The target is a bacterial CdiA-CT RNase A domain-containing protein from Enterobacterales.

Target sequence: MKIWGHAIRGHVGKINAQLLARFEADPKIRASSTFTDMKTADWAIGNGVAANQDKISAFMAGSDTRIILNYESSTNIGRVIYKGQTKSIDSNKVVIVIDKDPLMPNGYRIQTAYPR

Starting minibinder sequence: MPDWKEVIRTMYNSLGPFLADIAKNFKDKKVREKAATIAKIMKYTYDNIDKFSQSELEKIAKMLDERVADLVLKDAEFKRLFVEYMQQ

Modelled complex:
């Protein structure tokens, strides 16, 4: 498990029933999603970070403390249920939220990541 | 590429005992019967996991997922118990 495993655990390996239940636990969310498994999540996040290195470099040089990255995979990596719907749809799109973190060797951490 | 064997194992380990309990103890007979069918298929697939292709396991996992979701959508007491169970 990669160093971000605990940060993304709520978005990995969830079944549709769990995704639906999340709307009960937090009525304000607009979507509930999951990577298919941790192996897929690790692959998707690793590729998403690699694909966004220019944006991360600019972010680290600037004053913002958080950046939201998007990555589109060539294959599906998870599923999303949108609020008001009862069925999940497959997704190949990944959101990666990165915070500056001076305690990390590279100065940032993965705060969370999930399919959209 | 997902590993559909691991998906099935995670599903069975997280839900198998819960669904077996629902199948034995739930008030509504129709819910007990549906939970029993899901639990039986889930356990059979788990016990025989090397006999299925990745494509077959993907189809089974998606079908089982859909059936559990249907119970959550159609029975408020099942949903309540499921939410409590999954928050442990």
């Amino acid at each position: 498990m990669k160093i971000w495993g605990h940060a993304i655990r709520g978005h990995v390996g969830k079944i549709n029933a769990q995704l639906l239940a999340r709307f009960e636990a937090d009525p304000k969310i607009r979507a509930s999603s999951t990577f298919t498994d941790m192996k897929t999540a690790d692959w998707a996040i690793g590729n998403g970070v690699a694909a966004n290195q220019d944006k991360i470099s600019a972010f680290m040089a600037g004053s913002d403390t958080r950046i939201i990255l998007n990555y589109e995979s060539s294959t599906n990596i998870g599923r999303v249920i949108y609020k008001g719907q009862t069925k999940s749809i497959d997704s190949n799109k990944v959101v990666i939220v990165i915070d500056k973190d001076p305690l990390m060797p590279n100065g940032y951490r993965i705060q969370t990541a999930y399919p959209r | 590429m997902p590993d559909w064997k691991e998906v099935i194992r995670t599903m069975y380990n997280s839900l198998g005992p819960f669904l077996a309990d629902i199948a034995k103890n739930f008030k509504d007979k129709k819910v007990r019967e549906k939970a029993a069918t899901i639990a039986k298929i889930m356990k059979y697939t788990y016990d025989n996991i090397d006999k299925f292709s990745q494509s077959e396991l993907e189809k089974i996992a998606k079908m089982l997922d859909e059936r559990v979701a249907d119970l959550v959508l159609k029975d408020a007491e099942f949903k309540r118990l499921f939410v409590e169970y999954m928050q442990q």

All structures and effects on binding described here are computed predictions, not measurements.

## Variant 1

The first mutation is binder Glu58 to Gln, at a helix 3 position with no stable target contact. The modelled interaction is essentially unchanged, and the starting design remains the running best. Gln58 also stays clear of the target. Binder Glu66 loses its salt bridge to target Lys87, at no apparent cost.

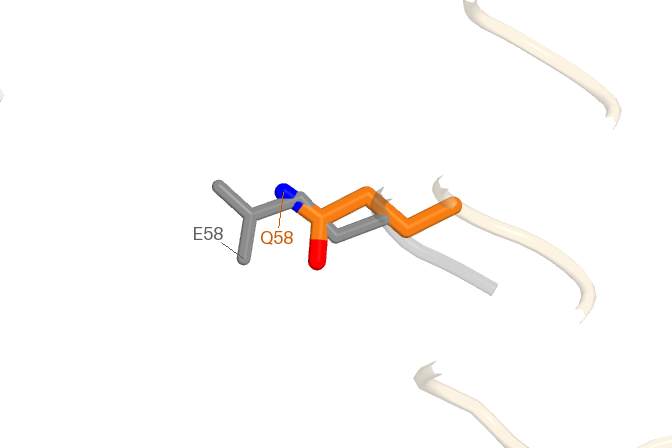
Glu58 to Gln, with no target residue near enough to draw; close-ups show old side chains in gray, new ones in orange and target residues in blue. In every panel, a dashed line is a polar contact in that particular model; the description keeps to bonds found in a majority of the models.

## Variant 2

Binder Leu73, which rests against target Leu20 and Thr86 from helix 3, changes to Ala. The modelled interaction gets weaker, and the mutation is dropped. The binder can no longer be placed reliably, perhaps because a methyl group cannot fill the space leucine occupied.

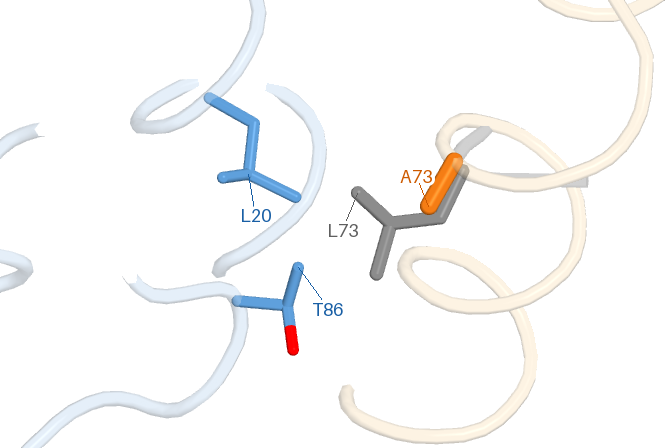
Leu73 to Ala, with target Leu20 and Thr86.

## Variant 3

Binder Ala69 to Leu enlarges a helix 3 side chain lying against target Asn16. The modelled interaction becomes much stronger, making this the running best. Leu69 still meets Asn16 and probably covers more of it. Elsewhere, binder Val83 reaches target Glu24, while binder Val72 and Leu73 ease away from target Ala17 and Leu20, respectively.

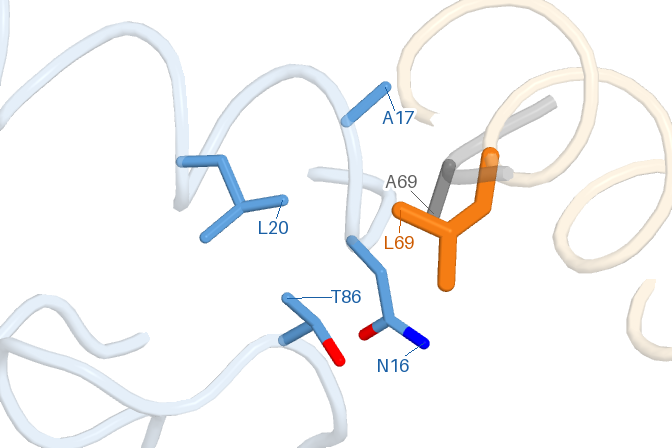
Ala69 to Leu, with target Asn16, Ala17, Leu20 and Thr86.

## Variant 4

Binder Met1 to Pro alters the N-terminal residue, which only grazes target Lys39 and Thr40. The result, a much weaker modelled interaction, is not kept. Pro1 hydrogen-bonds to target Thr40 through the backbone, and binder Asp3 gains a salt bridge to target Lys39. These gains do not explain the loss.

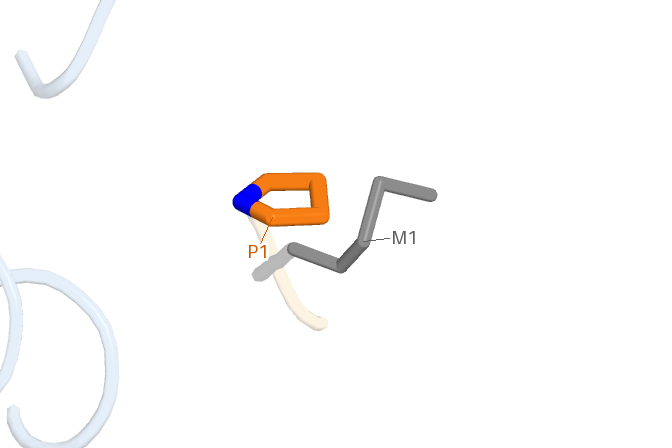
Met1 to Pro, with no target residue near enough to draw.

## Variant 5

Binder Leu73 to Ala is now tested alongside Leu69, where Leu73 leans on target Thr86. The modelled interaction weakens sharply, so Leu73 stays. The binder's placement is again uncertain, suggesting that extra bulk at position 69 cannot stand in for this leucine.

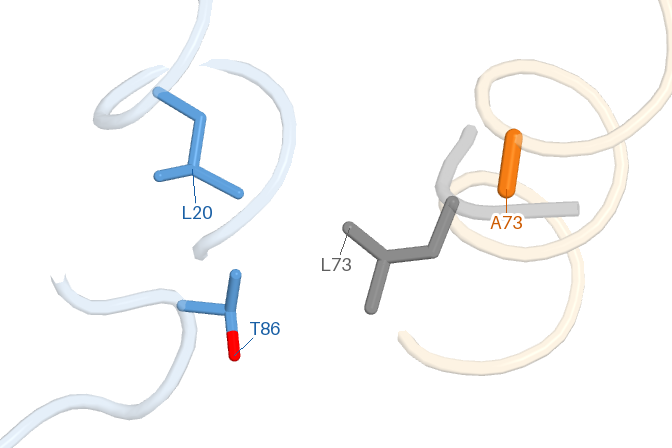
Leu73 to Ala in the Leu69 design, with target Leu20 and Thr86.

## Variant 6

In helix 1, binder Val7 to Asn replaces a residue that brushes target Thr36 and Asp37. The modelled interaction gets weaker, and Val7 is retained. Asn7 hydrogen-bonds to the backbone of target Thr36, while binder Glu6 and Thr10 settle against target Asp37 and Gly13, respectively. These contacts may not repay the loss of a nonpolar side chain better suited to a helix.

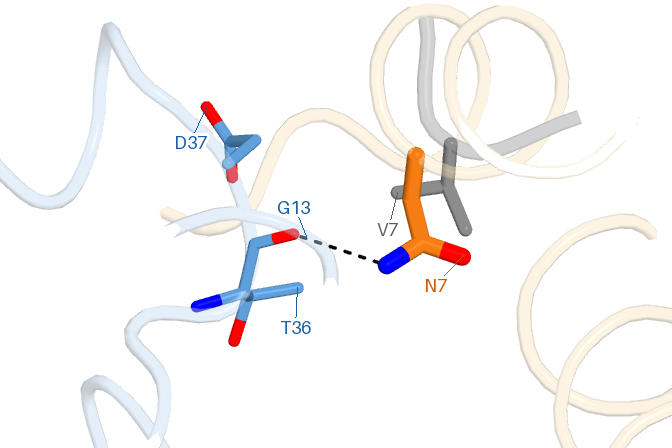
Val7 to Asn, with target Gly13, Thr36 and Asp37.

## Variant 7

Binder Glu66 to Asp shortens a helix 3 side chain that has no persistent target contact in the running best. Little changes in the modelled interaction, and Glu66 stays. Asp66 forms no lasting contact either, so side-chain length seems unimportant here.

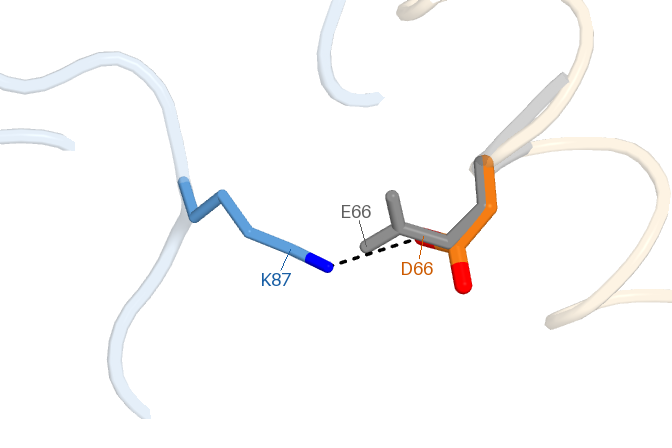
Glu66 to Asp, with target Lys87.

## Variant 8

Binder Met1 to Gln revisits the terminus, at the fringe of target Lys39 and Thr40. The modelled interaction holds level, leaving the running best as it is. Gln1 makes the same glancing contacts. The earlier loss therefore probably reflects something about proline, such as its rigidity, rather than a need for methionine.

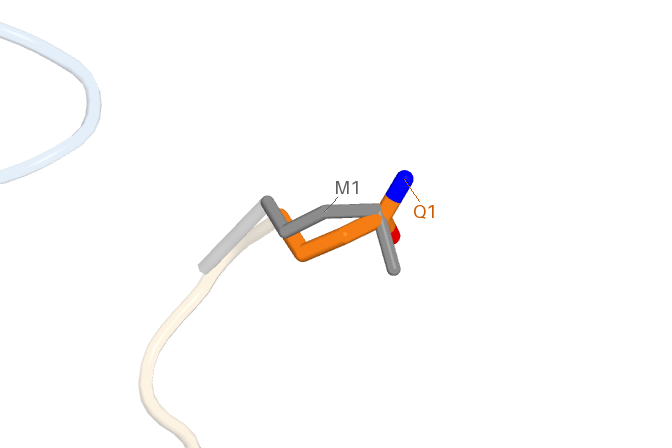
Met1 to Gln, with no target residue near enough to draw.

## Variant 9

Binder Thr10, in light contact with target Gly13 from helix 1, changes to Asn. A much weaker modelled interaction follows, and the variant is discarded. Asn10 skims Gly13 just as threonine did, so the contacts offer no explanation.

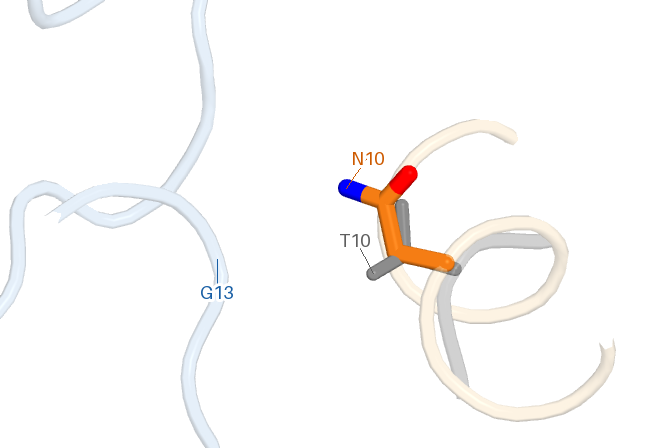
Thr10 to Asn, with target Gly13.

## Variant 10

Binder Trp4 to Asn replaces a helix 1 ring that lies against target Thr36. The modelled interaction is far weaker, so Trp4 remains. Asn4 has no stable target contact, and binder Leu73 leaves target Thr86. Binder Thr10 meets target Gly13, and binder Val68 and Leu69 meet target Ala17, suggesting that the binder shifts without the ring's support.

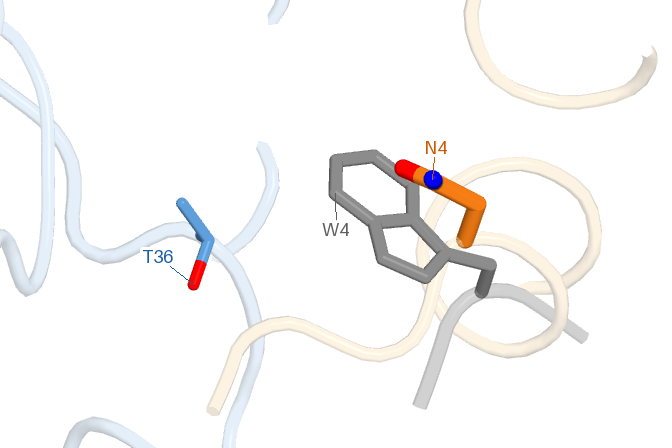
Trp4 to Asn, with target Thr36.

## Variant 11

Binder Asp3 to Ser affects an N-terminal loop residue with a backbone hydrogen bond to target Asp37. The modelled interaction weakens greatly, and the mutation is set aside. That bond survives, leaving the loss unexplained by contacts, though aspartate may help stabilize the start of helix 1.

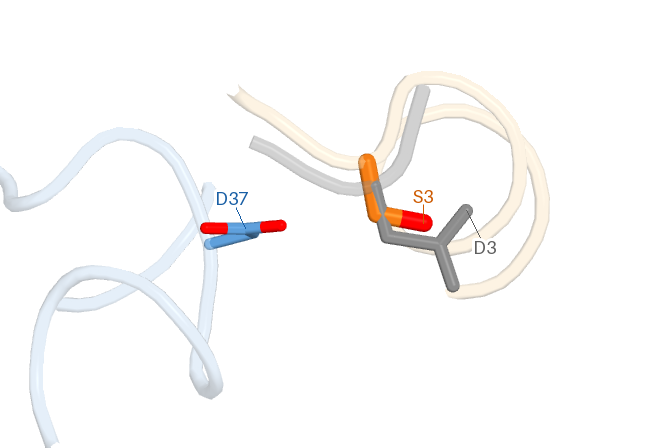
Asp3 to Ser, with target Asp37.

## Variant 12

Binder Trp4 to Ser puts a small polar residue where the ring meets target Thr36. The modelled interaction is much weaker, and the running best stands. No reliable binding arrangement emerges. Together with the Asn variant, this points to a need for tryptophan's broad, largely nonpolar surface.

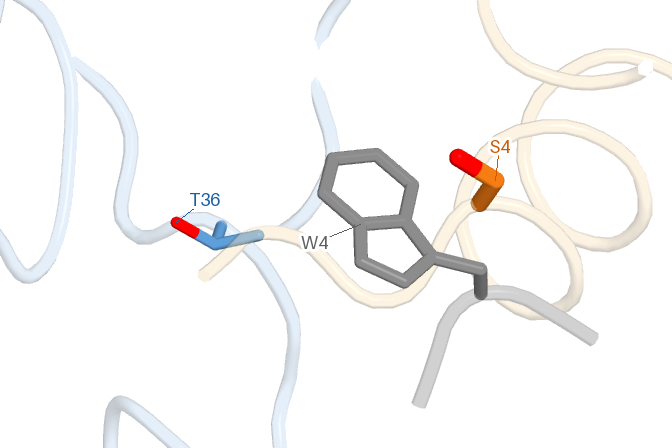
Trp4 to Ser, with target Thr36.

## Variant 13

Binder Pro2, which sits against target Thr36 in the N-terminal loop, changes to Glu. This weakens the modelled interaction and is not carried forward. Glu2 keeps that contact and adds a hydrogen bond to Thr36. New contacts appear elsewhere, including a salt bridge from binder Lys62 to target Asp90, but binder Leu15 loses target Ile15, and binder Val83 loses target Ala21 and Glu24. The rearrangement may cost more than it gains.

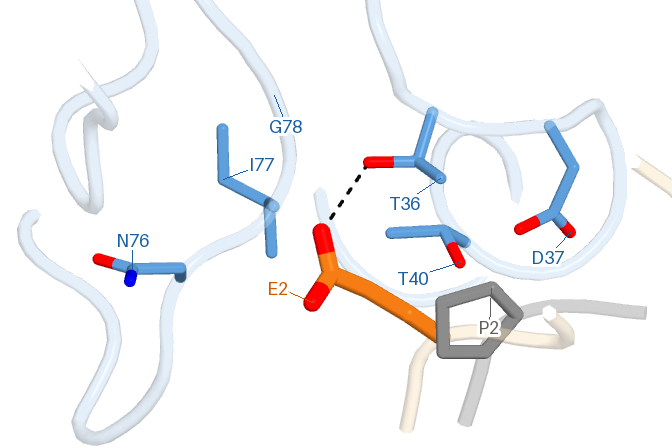
Pro2 to Glu, with nearby target residues including Thr36, Asp37 and Thr40.

## Variant 14

Binder Asp65 to Met removes a charge from helix 3. The aspartate lies against target Ile15 and Asn16, hydrogen-bonds to the Asn16 backbone and forms a salt bridge with target Arg79. The modelled interaction becomes far weaker, so Asp65 is kept. The binder's position turns uncertain, probably because methionine cannot replace the polar bonds that locate the helix.

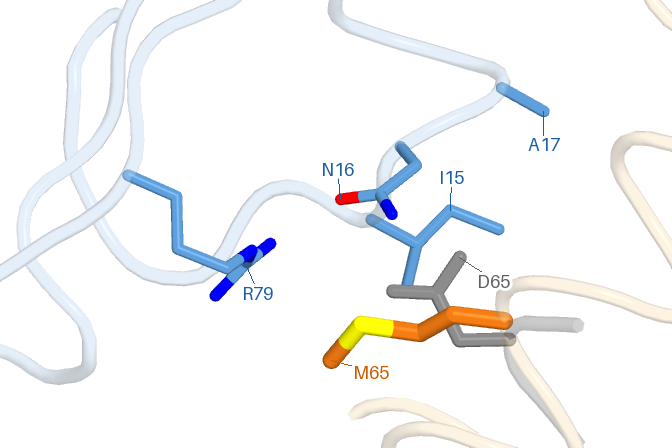
Asp65 to Met, with target Ile15, Asn16, Ala17 and Arg79.

## Variant 15

Binder Pro2 to Ser again replaces the ring beside target Thr36. The modelled interaction weakens substantially, and Pro2 stays. Ser2 makes only faint contact with target Thr36, Asp37 and Thr40, so it may be too small to engage this patch.

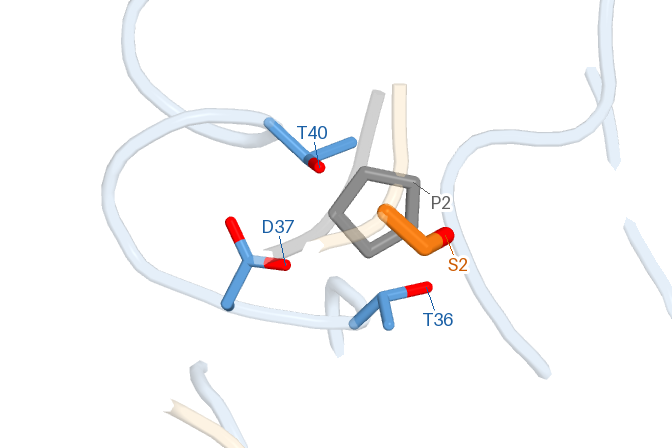
Pro2 to Ser, with target Thr36, Asp37 and Thr40.

## Variant 16

Binder Val72 to Tyr enlarges a helix 3 residue that scarcely reaches target Ala17. The modelled interaction gets much stronger, and this becomes the running best. Tyr72 spreads across target Ala17, Leu20 and Ala21, a nonpolar helical face that probably suits a broad ring. Binder Val7 and Thr10 also close onto target Thr36 and Gly13, respectively, and binder Asp65 gains a hydrogen bond to target Asn16.

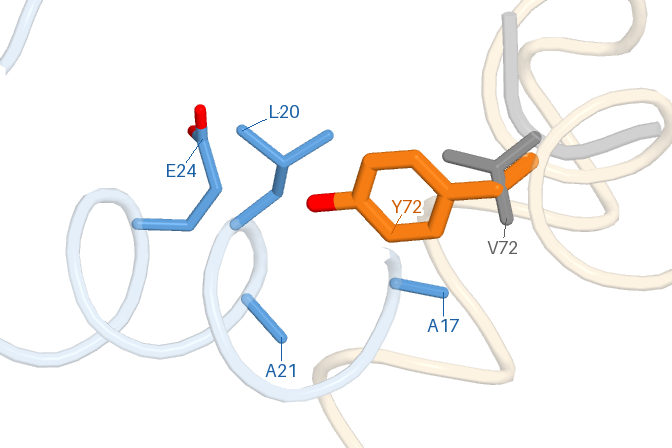
Val72 to Tyr, with target Ala17, Leu20, Ala21 and Glu24.

## Variant 17

Binder Gln87, resting on target Ala25 from helix 4, changes to Arg. The modelled interaction stays about the same, and Gln87 is retained. Arg87 only brushes target Glu24 and Ala25 and forms no salt bridge, suggesting that this edge contributes little.

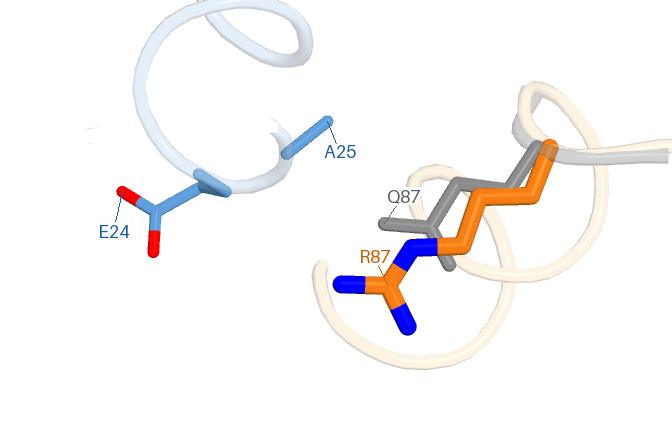
Gln87 to Arg, with target Glu24 and Ala25.

## Variant 18

Binder Pro2 to Thr places a branched polar residue at the contact with target Thr36. With no appreciable change in the modelled interaction, the running best stands. Thr2 hydrogen-bonds to Thr36, perhaps offsetting the contacts lost from binder Trp4 and Val7 to that residue and from binder Asp3 to target Asp37. Glu and Ser were tested before Tyr72 was present, so the comparison is indirect.

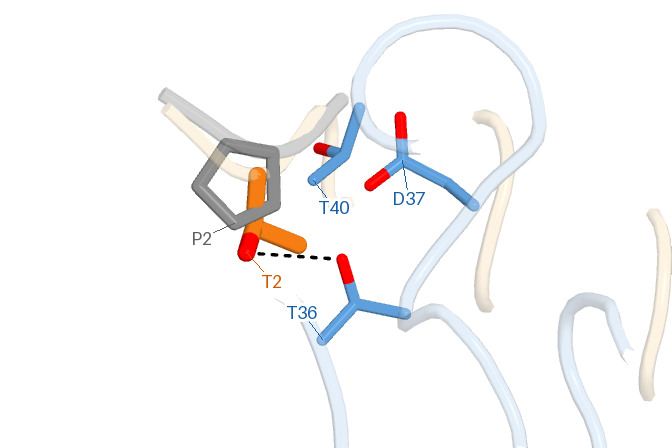
Pro2 to Thr, with target Thr36, Asp37 and Thr40.

## Variant 19

Binder Val68 to Ala trims a helix 3 side chain lying against target Ile15. The modelled interaction is comparable, and Val68 stays. Ala68 just grazes target Ile15 and Ala17. Binder Glu6 meets target Met38 and hydrogen-bonds to its backbone, but also nears the like-charged target Asp37. These effects may cancel, or Val68 may simply matter little.

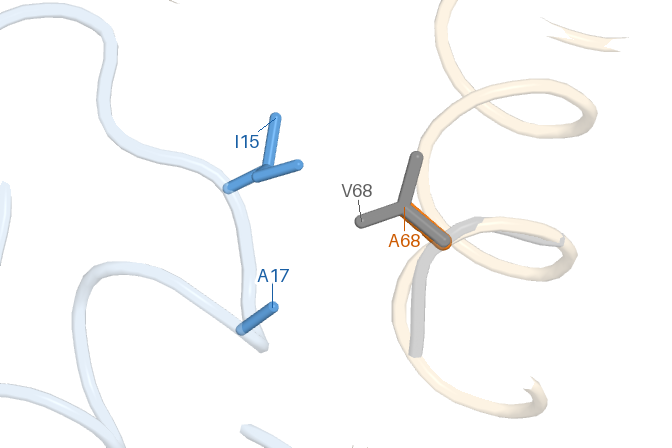
Val68 to Ala, with target Ile15 and Ala17.

## The resulting design

The best design carries Ala69 to Leu and Val72 to Tyr. Its interface is predicted with confidence, and its modelled interaction is much stronger than the starting design's.

Final sequence: MPDWKEVIRTMYNSLGPFLADIAKNFKDKKVREKAATIAKIMKYTYDNIDKFSQSELEKIAKMLDERVLDLYLKDAEFKRLFVEYMQQ

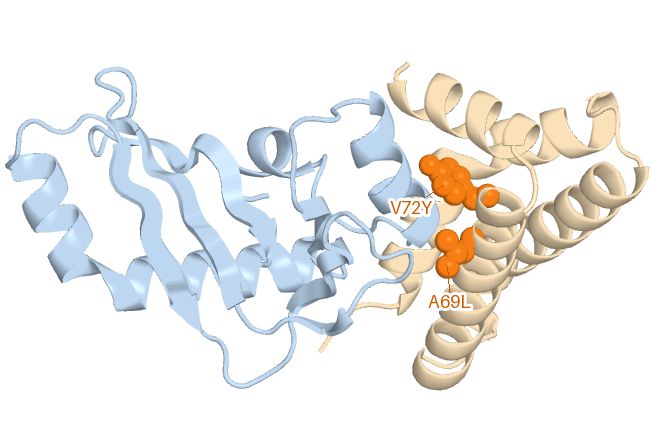
The final complex, with the target in pale blue, the binder in pale orange and the side chains that differ from the start as orange spheres.

The predictions favor large hydrophobic side chains along binder helix 3: Leu69 against target Asn16, Tyr72 over target Ala17, Leu20 and Ala21, and Leu73 against target Thr86. Beside them, they favor acidic binder Asp65, bonded to target Asn16 and Arg79. Binder Lys79, Phe82, Val83 and Met86 extend the interface along the same target helix, although their contributions are untested.

Around target Gly13, Thr36 and Asp37, the predictions favor keeping binder Asp3, the bulky Trp4, Val7 and Thr10, with Pro or Thr at position 2. Binder positions 58, 66, 68 and 87 tolerate the substitutions tried, as position 1 tolerates Gln. The changes to avoid are shrinking binder Trp4 or Leu73, making position 65 nonpolar, and introducing Pro at 1, Glu or Ser at 2, Ser at 3, or Asn at 7 or 10. An added hydrogen bond or salt bridge is not by itself a sign of stronger predicted binding.